User: My target is dynein light chain roadblock from Rhabditida: MADVEETIKRIQAQKGVVGVIVMDSLGRAIRSTLDEEATNQHSTLLQQLCDKTRGVIRELDASNDLTFVRIRTKKNEIMIVPDRDYLLAVFENLAS

My starting binder is a nanobody: QVQLVESGGGMVQPGGSLRLSCAASGFTFSDAYMSWVRRAPGKGPEWVSDILFGDILIYYADSVKGRFTISRDNAKNTLYLQMNSLKPEDTALYYCVKLAGLLSRDEYSWGQGTQVTVSS

Backbone model:
């Protein structure tokens, strides 16, 4: 029987992946591979960013919807993927 | 009811190529997380590749990186595995698998598999 834990394990096992957070629509972490402080800080901010980004997309075209956000920073990449009632955040090293 | 039907297997010489297909029905294919898993004779299942969140997150086992390519066509409800530079150790029964998503109603669903045999 498969569950959320198996999906997180597969993603975390990939080369370059340094963290995975699954959060609810309110930004509360359901599952995380990061420490508690980093998890709480990132989950709240990334959920808010995703909601604002979705709002922008719908303002530009009401028939459209956000599927993912990829953010590249000086230190890493963050992929944010909304999936119905959940939000997945994947943190990757810049080095291949 | 979930149905996954694999095809495209066969016998091929080392270095050859095959393209596997998996026809899916009984669920919203575009929402599904999909995988290829293989079972070599006398061995347990070995994960080969995942395609998650449409085609946004694609992962491969180290043993197949650079040789295999997973893809999907949501308009045709079909999952693909392009296998190039095949080796004898790739000999296995290849299964199309519908994975657990992030939703609470997740369960794996397996096709019946398609046989790939790589021999000189």

Where does it sit?

Model: Across the target's first helix, around Thr7, Arg10 and Ile11, and a hydrophobic sheet bearing Phe68, Met79 and Val81. All structures and binding effects here are computed, not measured. Numbering is sequential along each chain, without an antibody scheme.

User: Does Ile56 to Val with Leu102 to Ile bind better or worse?

Model: Ile56 in CDR2 touches target Phe68 and Val81; Leu102 in CDR3 touches target Thr7. Predicted binding is about the same, so the start remains the working design. Both substitutions are conservative, but the mutant's pose is uncertain.

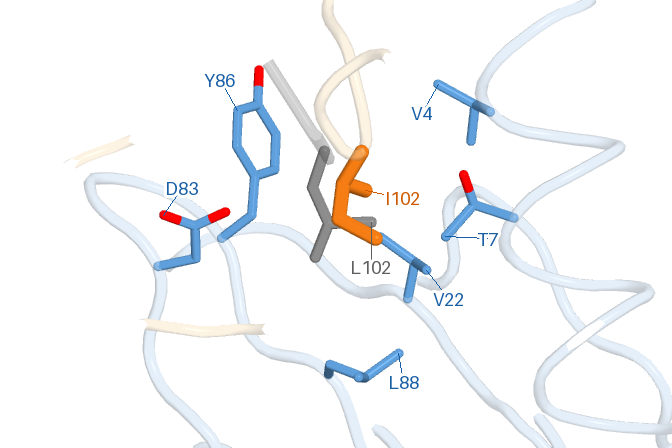
Leu102 to Ile near target Thr7 and Val22, with old side chains gray, new ones orange and target residues blue. In every panel, a dashed line is a polar contact in that particular model; the description keeps to bonds found in a majority of the models.

User: Does Asp31 to Gln with Tyr108 to Ile help or hurt?

Model: Asp31 forms a salt bridge with target Arg84; Tyr108 meets target Ala2. The predicted effect is neutral, and neither is kept. Gln31 still touches Arg84 and Ile108 meets target Asp3, suggesting the bridge adds little here.

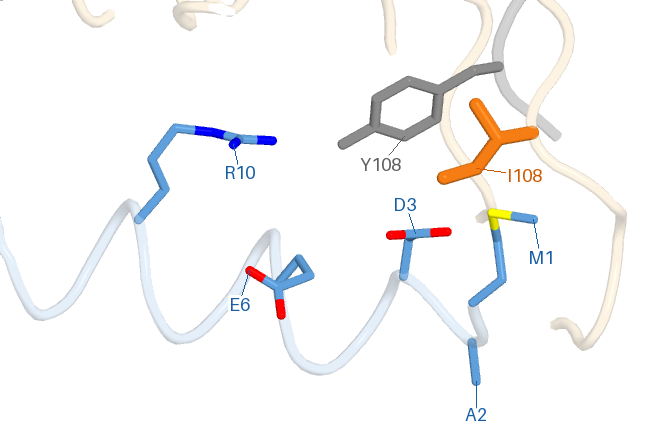
Tyr108 to Ile near target Ala2 and Asp3.

User: Is Tyr33 to Phe with Ala100 to Val worth synthesizing?

Model: Tyr33 hydrogen-bonds to target Asp83; Ala100 has no steady partner. Likely yes: predicted binding improves, making this the working design. Phe33 now meets target Thr7 and Val100 target Asp3, so new packing may outweigh the lost bond.

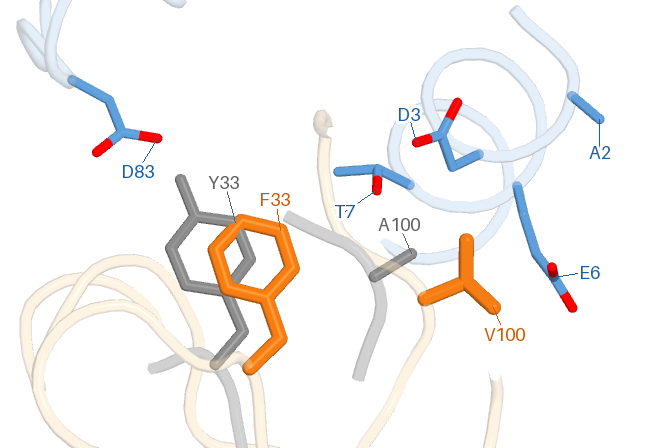
Tyr33 to Phe and Ala100 to Val near target Asp3, Thr7 and Asp83.

User: Would Leu52 to Tyr with Val100 to Pro be stronger or weaker?

Model: Leu52 grazes target Ile11; Val100 touches target Asp3. Far stronger, by prediction, and both are carried forward. Tyr52 covers target Thr7 and Ile11, while the backbones of Pro100 and Gly101 hydrogen-bond to Thr7. Binder Tyr59 and Asp62 gain bonds to target Glu92 and Lys15. The larger ring may fill a gap while proline steadies CDR3.

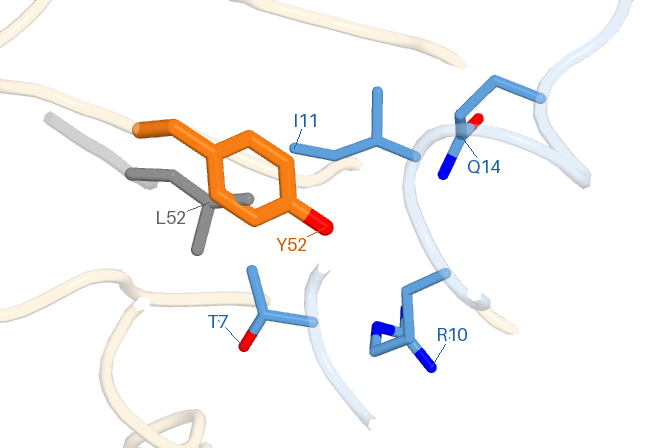
Leu52 to Tyr near target Thr7 and Ile11.

User: I might order Tyr52 to Phe with Leu99 to Trp. Better or worse?

Model: Tyr52 lies against target Thr7 and Ile11, Leu99 against target Arg10. Predicted binding drops sharply. Phe52 only brushes Arg10, Trp99 spreads along the helix, and the bonds to target Glu92 and Lys15 disappear. Tryptophan's bulk may unseat the binder.

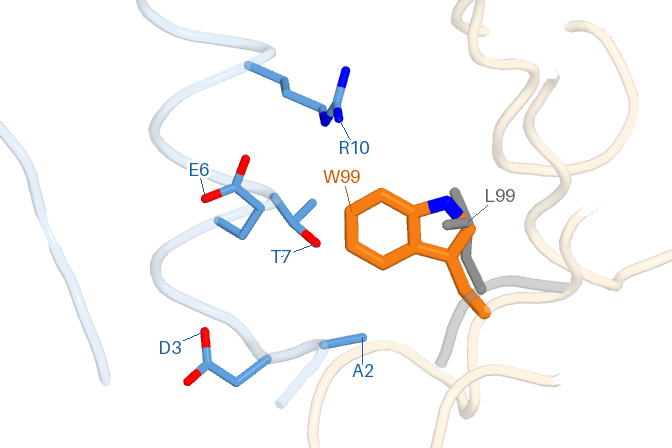
Leu99 to Trp near target Glu6, Thr7 and Arg10, with the old binder overlaid on the new pose.

User: Say whether Asp50 to Arg with Leu99 to Asp hurts or helps.

Model: Both original residues contact target Arg10, Asp50 through a salt bridge. The pair hurts predicted binding badly. No reliable pose emerges, but Arg50 plausibly repels Arg10.

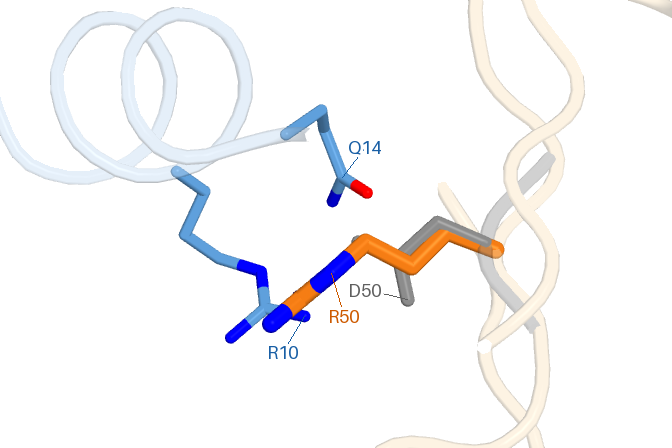
Asp50 to Arg near target Arg10 and Gln14, overlaid on the earlier pose.

User: For tighter binding, should I make Tyr59 to Arg with Arg105 to Lys?

Model: Tyr59 touches target Gln14 and Val17 and hydrogen-bonds to Glu92; Arg105 rests on target Met1 and Val4. No, expect far worse binding. The mutant cannot be placed confidently, so lost aromatic packing is only a guess.

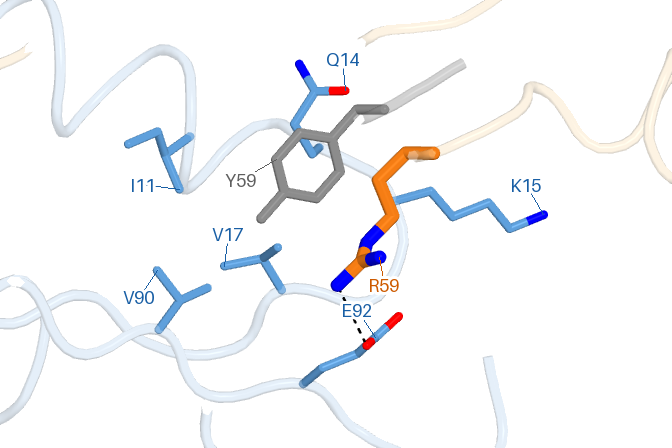
Tyr59 to Arg near target Gln14, Val17 and Glu92.

User: Is Tyr52 to Leu with Leu103 to Phe a stronger or weaker candidate?

Model: Tyr52 covers target Thr7 and Ile11; Leu103 contacts target Val22 and Tyr86. Much weaker, as modelled. Phe103 adds target Val4 and Ile30, but Leu52 keeps only Ile11, and Pro100 loses its hydrogen bond. Extra packing apparently cannot offset a looser hold on the helix.

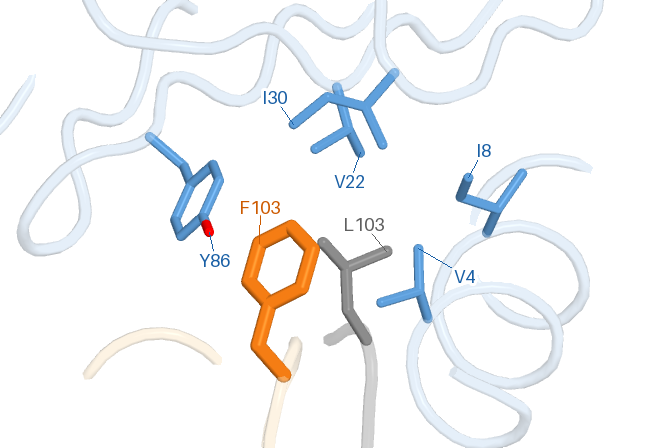
Leu103 to Phe near target Val22, Ile30 and Tyr86.

User: Does binding rise or fall for Pro100 to Gly with Glu107 to Asp?

Model: Pro100 hydrogen-bonds to target Thr7, Glu107 to target Met1's backbone. Predicted binding falls steeply. Gly100 bonds to target Arg84 instead, and Asp107 has no lasting contact. Glycine may loosen the loop, and aspartate may be too short.

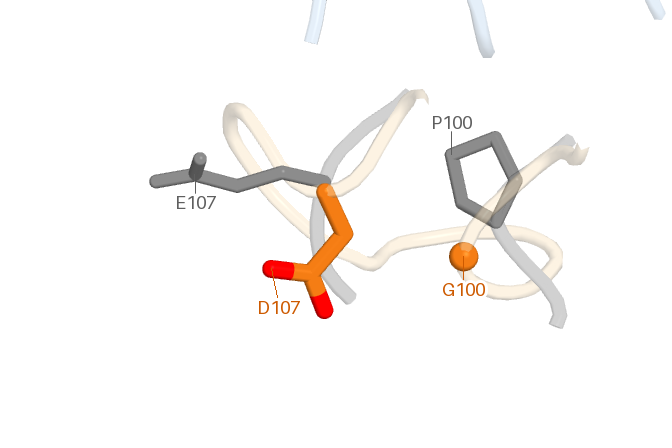
Pro100 to Gly and Glu107 to Asp, with the old binder overlaid on the new pose and no target residue close enough to draw.

User: Would Leu57 to Phe with Pro100 to Ala help or hurt?

Model: Leu57 sits on target Met79 and Val81, Pro100 on target Ala2 and Thr7. Predicted binding suffers greatly. The pose shifts: Phe57 meets target Ile11 and Val90, while Ala100 skims target Arg84. Either ring bulk or a freer loop could be responsible.

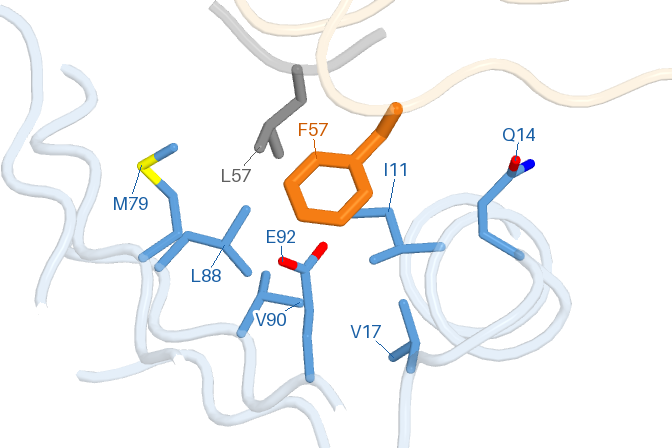
Leu57 to Phe near target Ile11, Met79 and Val90.

User: Is Phe33 to Trp with Leu99 to Val worth making?

Model: Phe33 contacts target Thr7, and Leu99 target Arg10. No, computed binding is far worse. Trp33 retains Thr7, but Val99 hardly reaches the helix and Pro100's hydrogen bond goes. These positions seem sensitive to size.

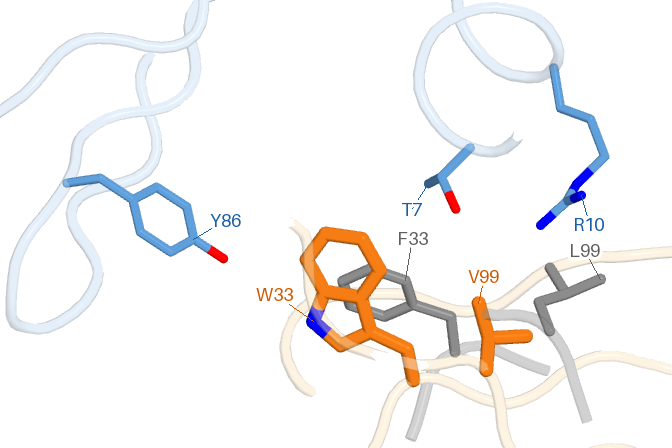
Phe33 to Trp and Leu99 to Val near target Thr7 and Arg10.

User: Tyr52 to Val with Glu107 to Met: stronger or weaker?

Model: Tyr52 meets target Thr7 and Ile11; Glu107 bonds to target Met1. Far weaker in prediction, with no dependable pose. Valine probably lacks the ring's reach, and methionine is a poor hydrogen-bond acceptor.

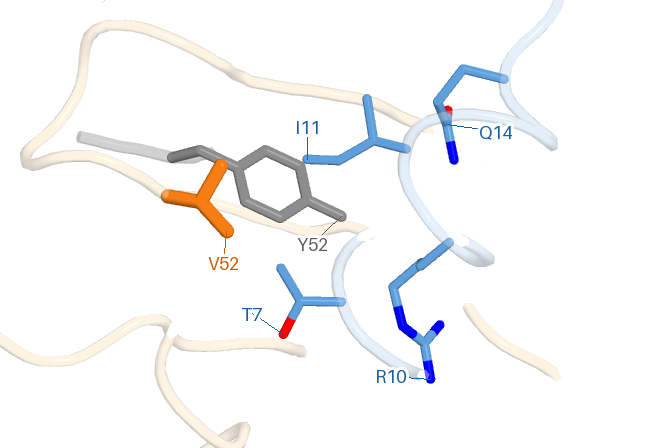
Tyr52 to Val near target Thr7 and Ile11.

User: If I order Ile56 to Tyr with Leu57 to Ile, is binding better or worse?

Model: Ile56 touches target Thr67, Phe68 and Val81; Leu57 touches target Met79 and Val81. Predicted binding improves, and this becomes the working design. Tyr56 hydrogen-bonds to target Thr67 and makes a backbone hydrogen bond with target Arg70, while Ile57 rests on Phe68 and Met79. Polar anchors beside hydrophobic packing may explain the gain.

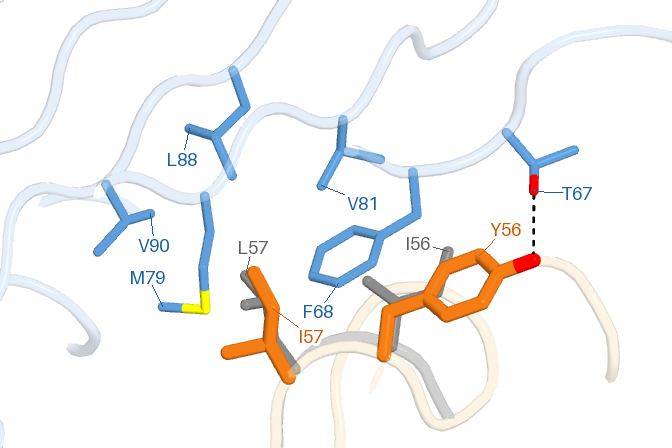
Ile56 to Tyr and Leu57 to Ile near target Thr67, Phe68 and Met79.

User: Does Tyr56 to Arg with Pro100 to Ala hurt or help?

Model: Tyr56 engages target Thr67, Phe68 and Arg70; Pro100 engages target Glu6 and Thr7. The prediction is that it hurts severely. Arg56 loses the Arg70 bond, perhaps through charge repulsion. Ala100 keeps its Thr7 bond, but neighbouring Gly101 loses its own, suggesting a less ordered loop.

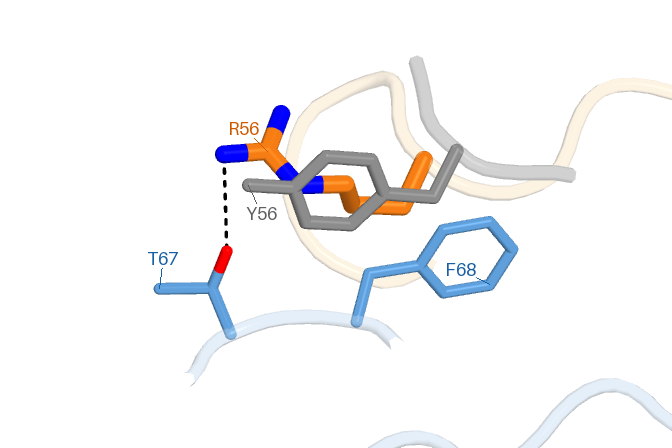
Tyr56 to Arg near target Thr67 and Phe68.

User: Does Phe53 to Asn with Asp106 to Ser merit synthesis?

Model: Phe53 lies across target Val81, Asp83 and Leu88; Asp106 grazes target Ala2. No, expected binding is much poorer. Asn53 retains only Val81, and Ser106 brushes target Asp3. Lost hydrophobic coverage is the likelier cause.

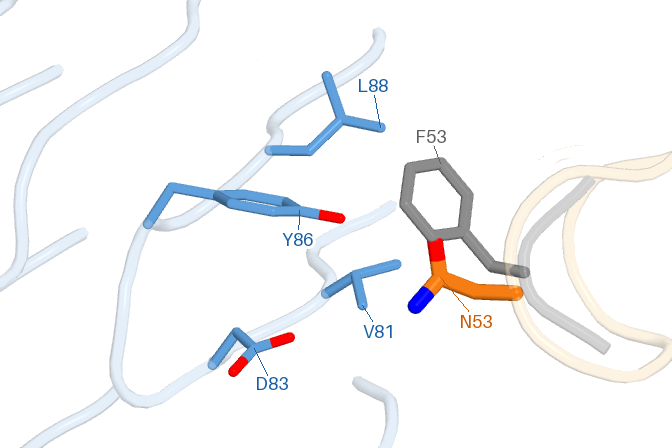
Phe53 to Asn near target Val81, Asp83 and Leu88.

User: Would Tyr59 to Gly with Arg105 to Met strengthen or weaken binding?

Model: Tyr59 spans target Ile11, Gln14, Val17 and Glu92; Arg105 holds target Met1, Ala2 and Val4. Modelled binding weakens greatly. The pose is unresolved, though removing the ring probably leaves a gap.

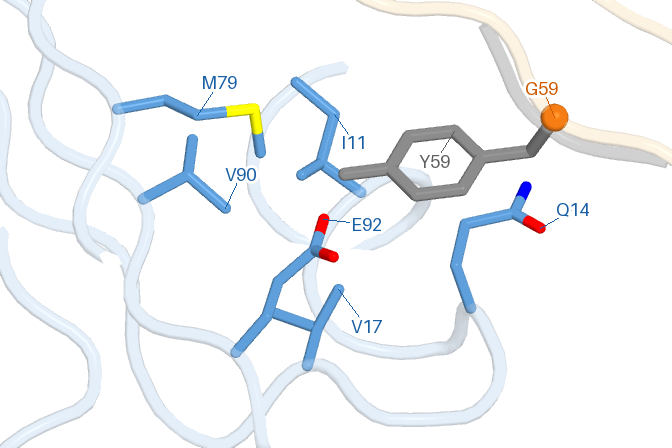
Tyr59 to Gly near target Ile11, Val17 and Glu92, overlaid on the earlier pose.

User: Is Tyr56 to Asn with Ser104 to Trp better or worse?

Model: Tyr56 contacts target Thr67, Phe68 and Arg70; Ser104 skims target Ala2, Asp3 and Val4. Far worse, by prediction. Asn56 loses Thr67, Trp104 meets Asp3, and binder Leu102 and Leu103 leave target Val22. Asparagine may fall short while tryptophan displaces CDR3.

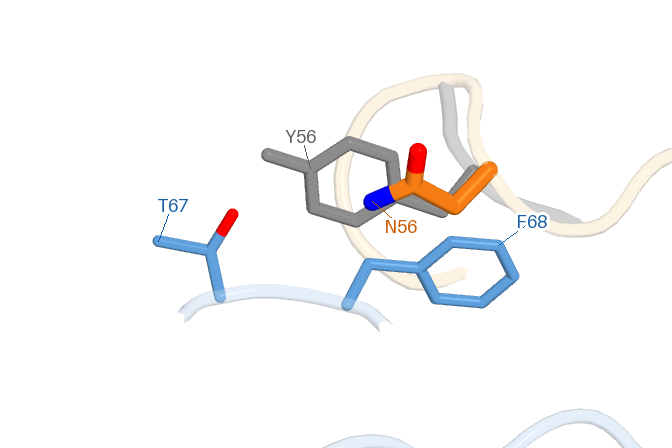
Tyr56 to Asn near target Thr67 and Phe68.

User: Which design ranks highest?

Model: The mutant combining Phe33, Tyr52, Tyr56, Ile57 and Pro100. Its modelled interface is confident, and its predicted binding is far better than the start's: QVQLVESGGGMVQPGGSLRLSCAASGFTFSDAFMSWVRRAPGKGPEWVSDIYFGDYIIYYADSVKGRFTISRDNAKNTLYLQMNSLKPEDTALYYCVKLPGLLSRDEYSWGQGTQVTVSS

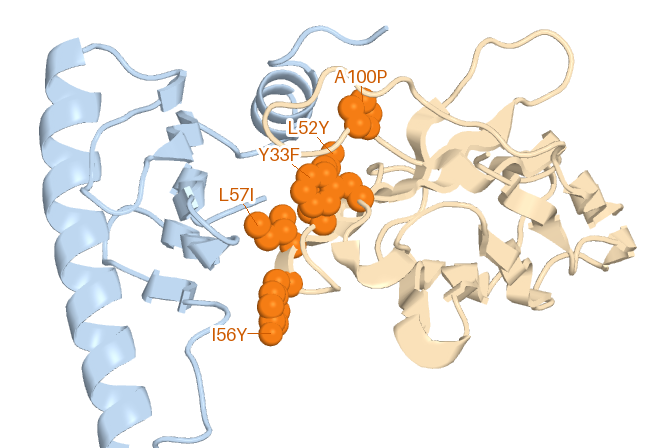
The final complex, target pale blue and binder pale orange, with side chains that differ from the start as orange spheres.

User: What does this target want from a binder?

Model: Along the target's helix, the predictions favor aromatic binder residues: Phe33 on Thr7, Tyr52 on Ile11, and Tyr59 on Ile11 and Gln14, with a hydrogen bond across to target Glu92. They also favor Pro100, which probably positions the CDR3 backbone against Thr7.

On the sheet, they favor hydrophobic coverage from binder Phe53, Ile57 and Leu103, plus Tyr56, which both packs and hydrogen-bonds. Binder Asp31, Asp50 and Asp62 complement target Arg84, Arg10 and Lys15, though the first bridge looks dispensable. Binder Arg105 and Glu107 hold the target's N-terminus.

In the binder, the predictions argue against shrinking the rings at 52, 53, 56 or 59, placing arginine at 50, 56 or 59, loosening position 100, or putting tryptophan at 33, 99 or 104. Every mutant carries two substitutions, so each single-position preference remains an inference.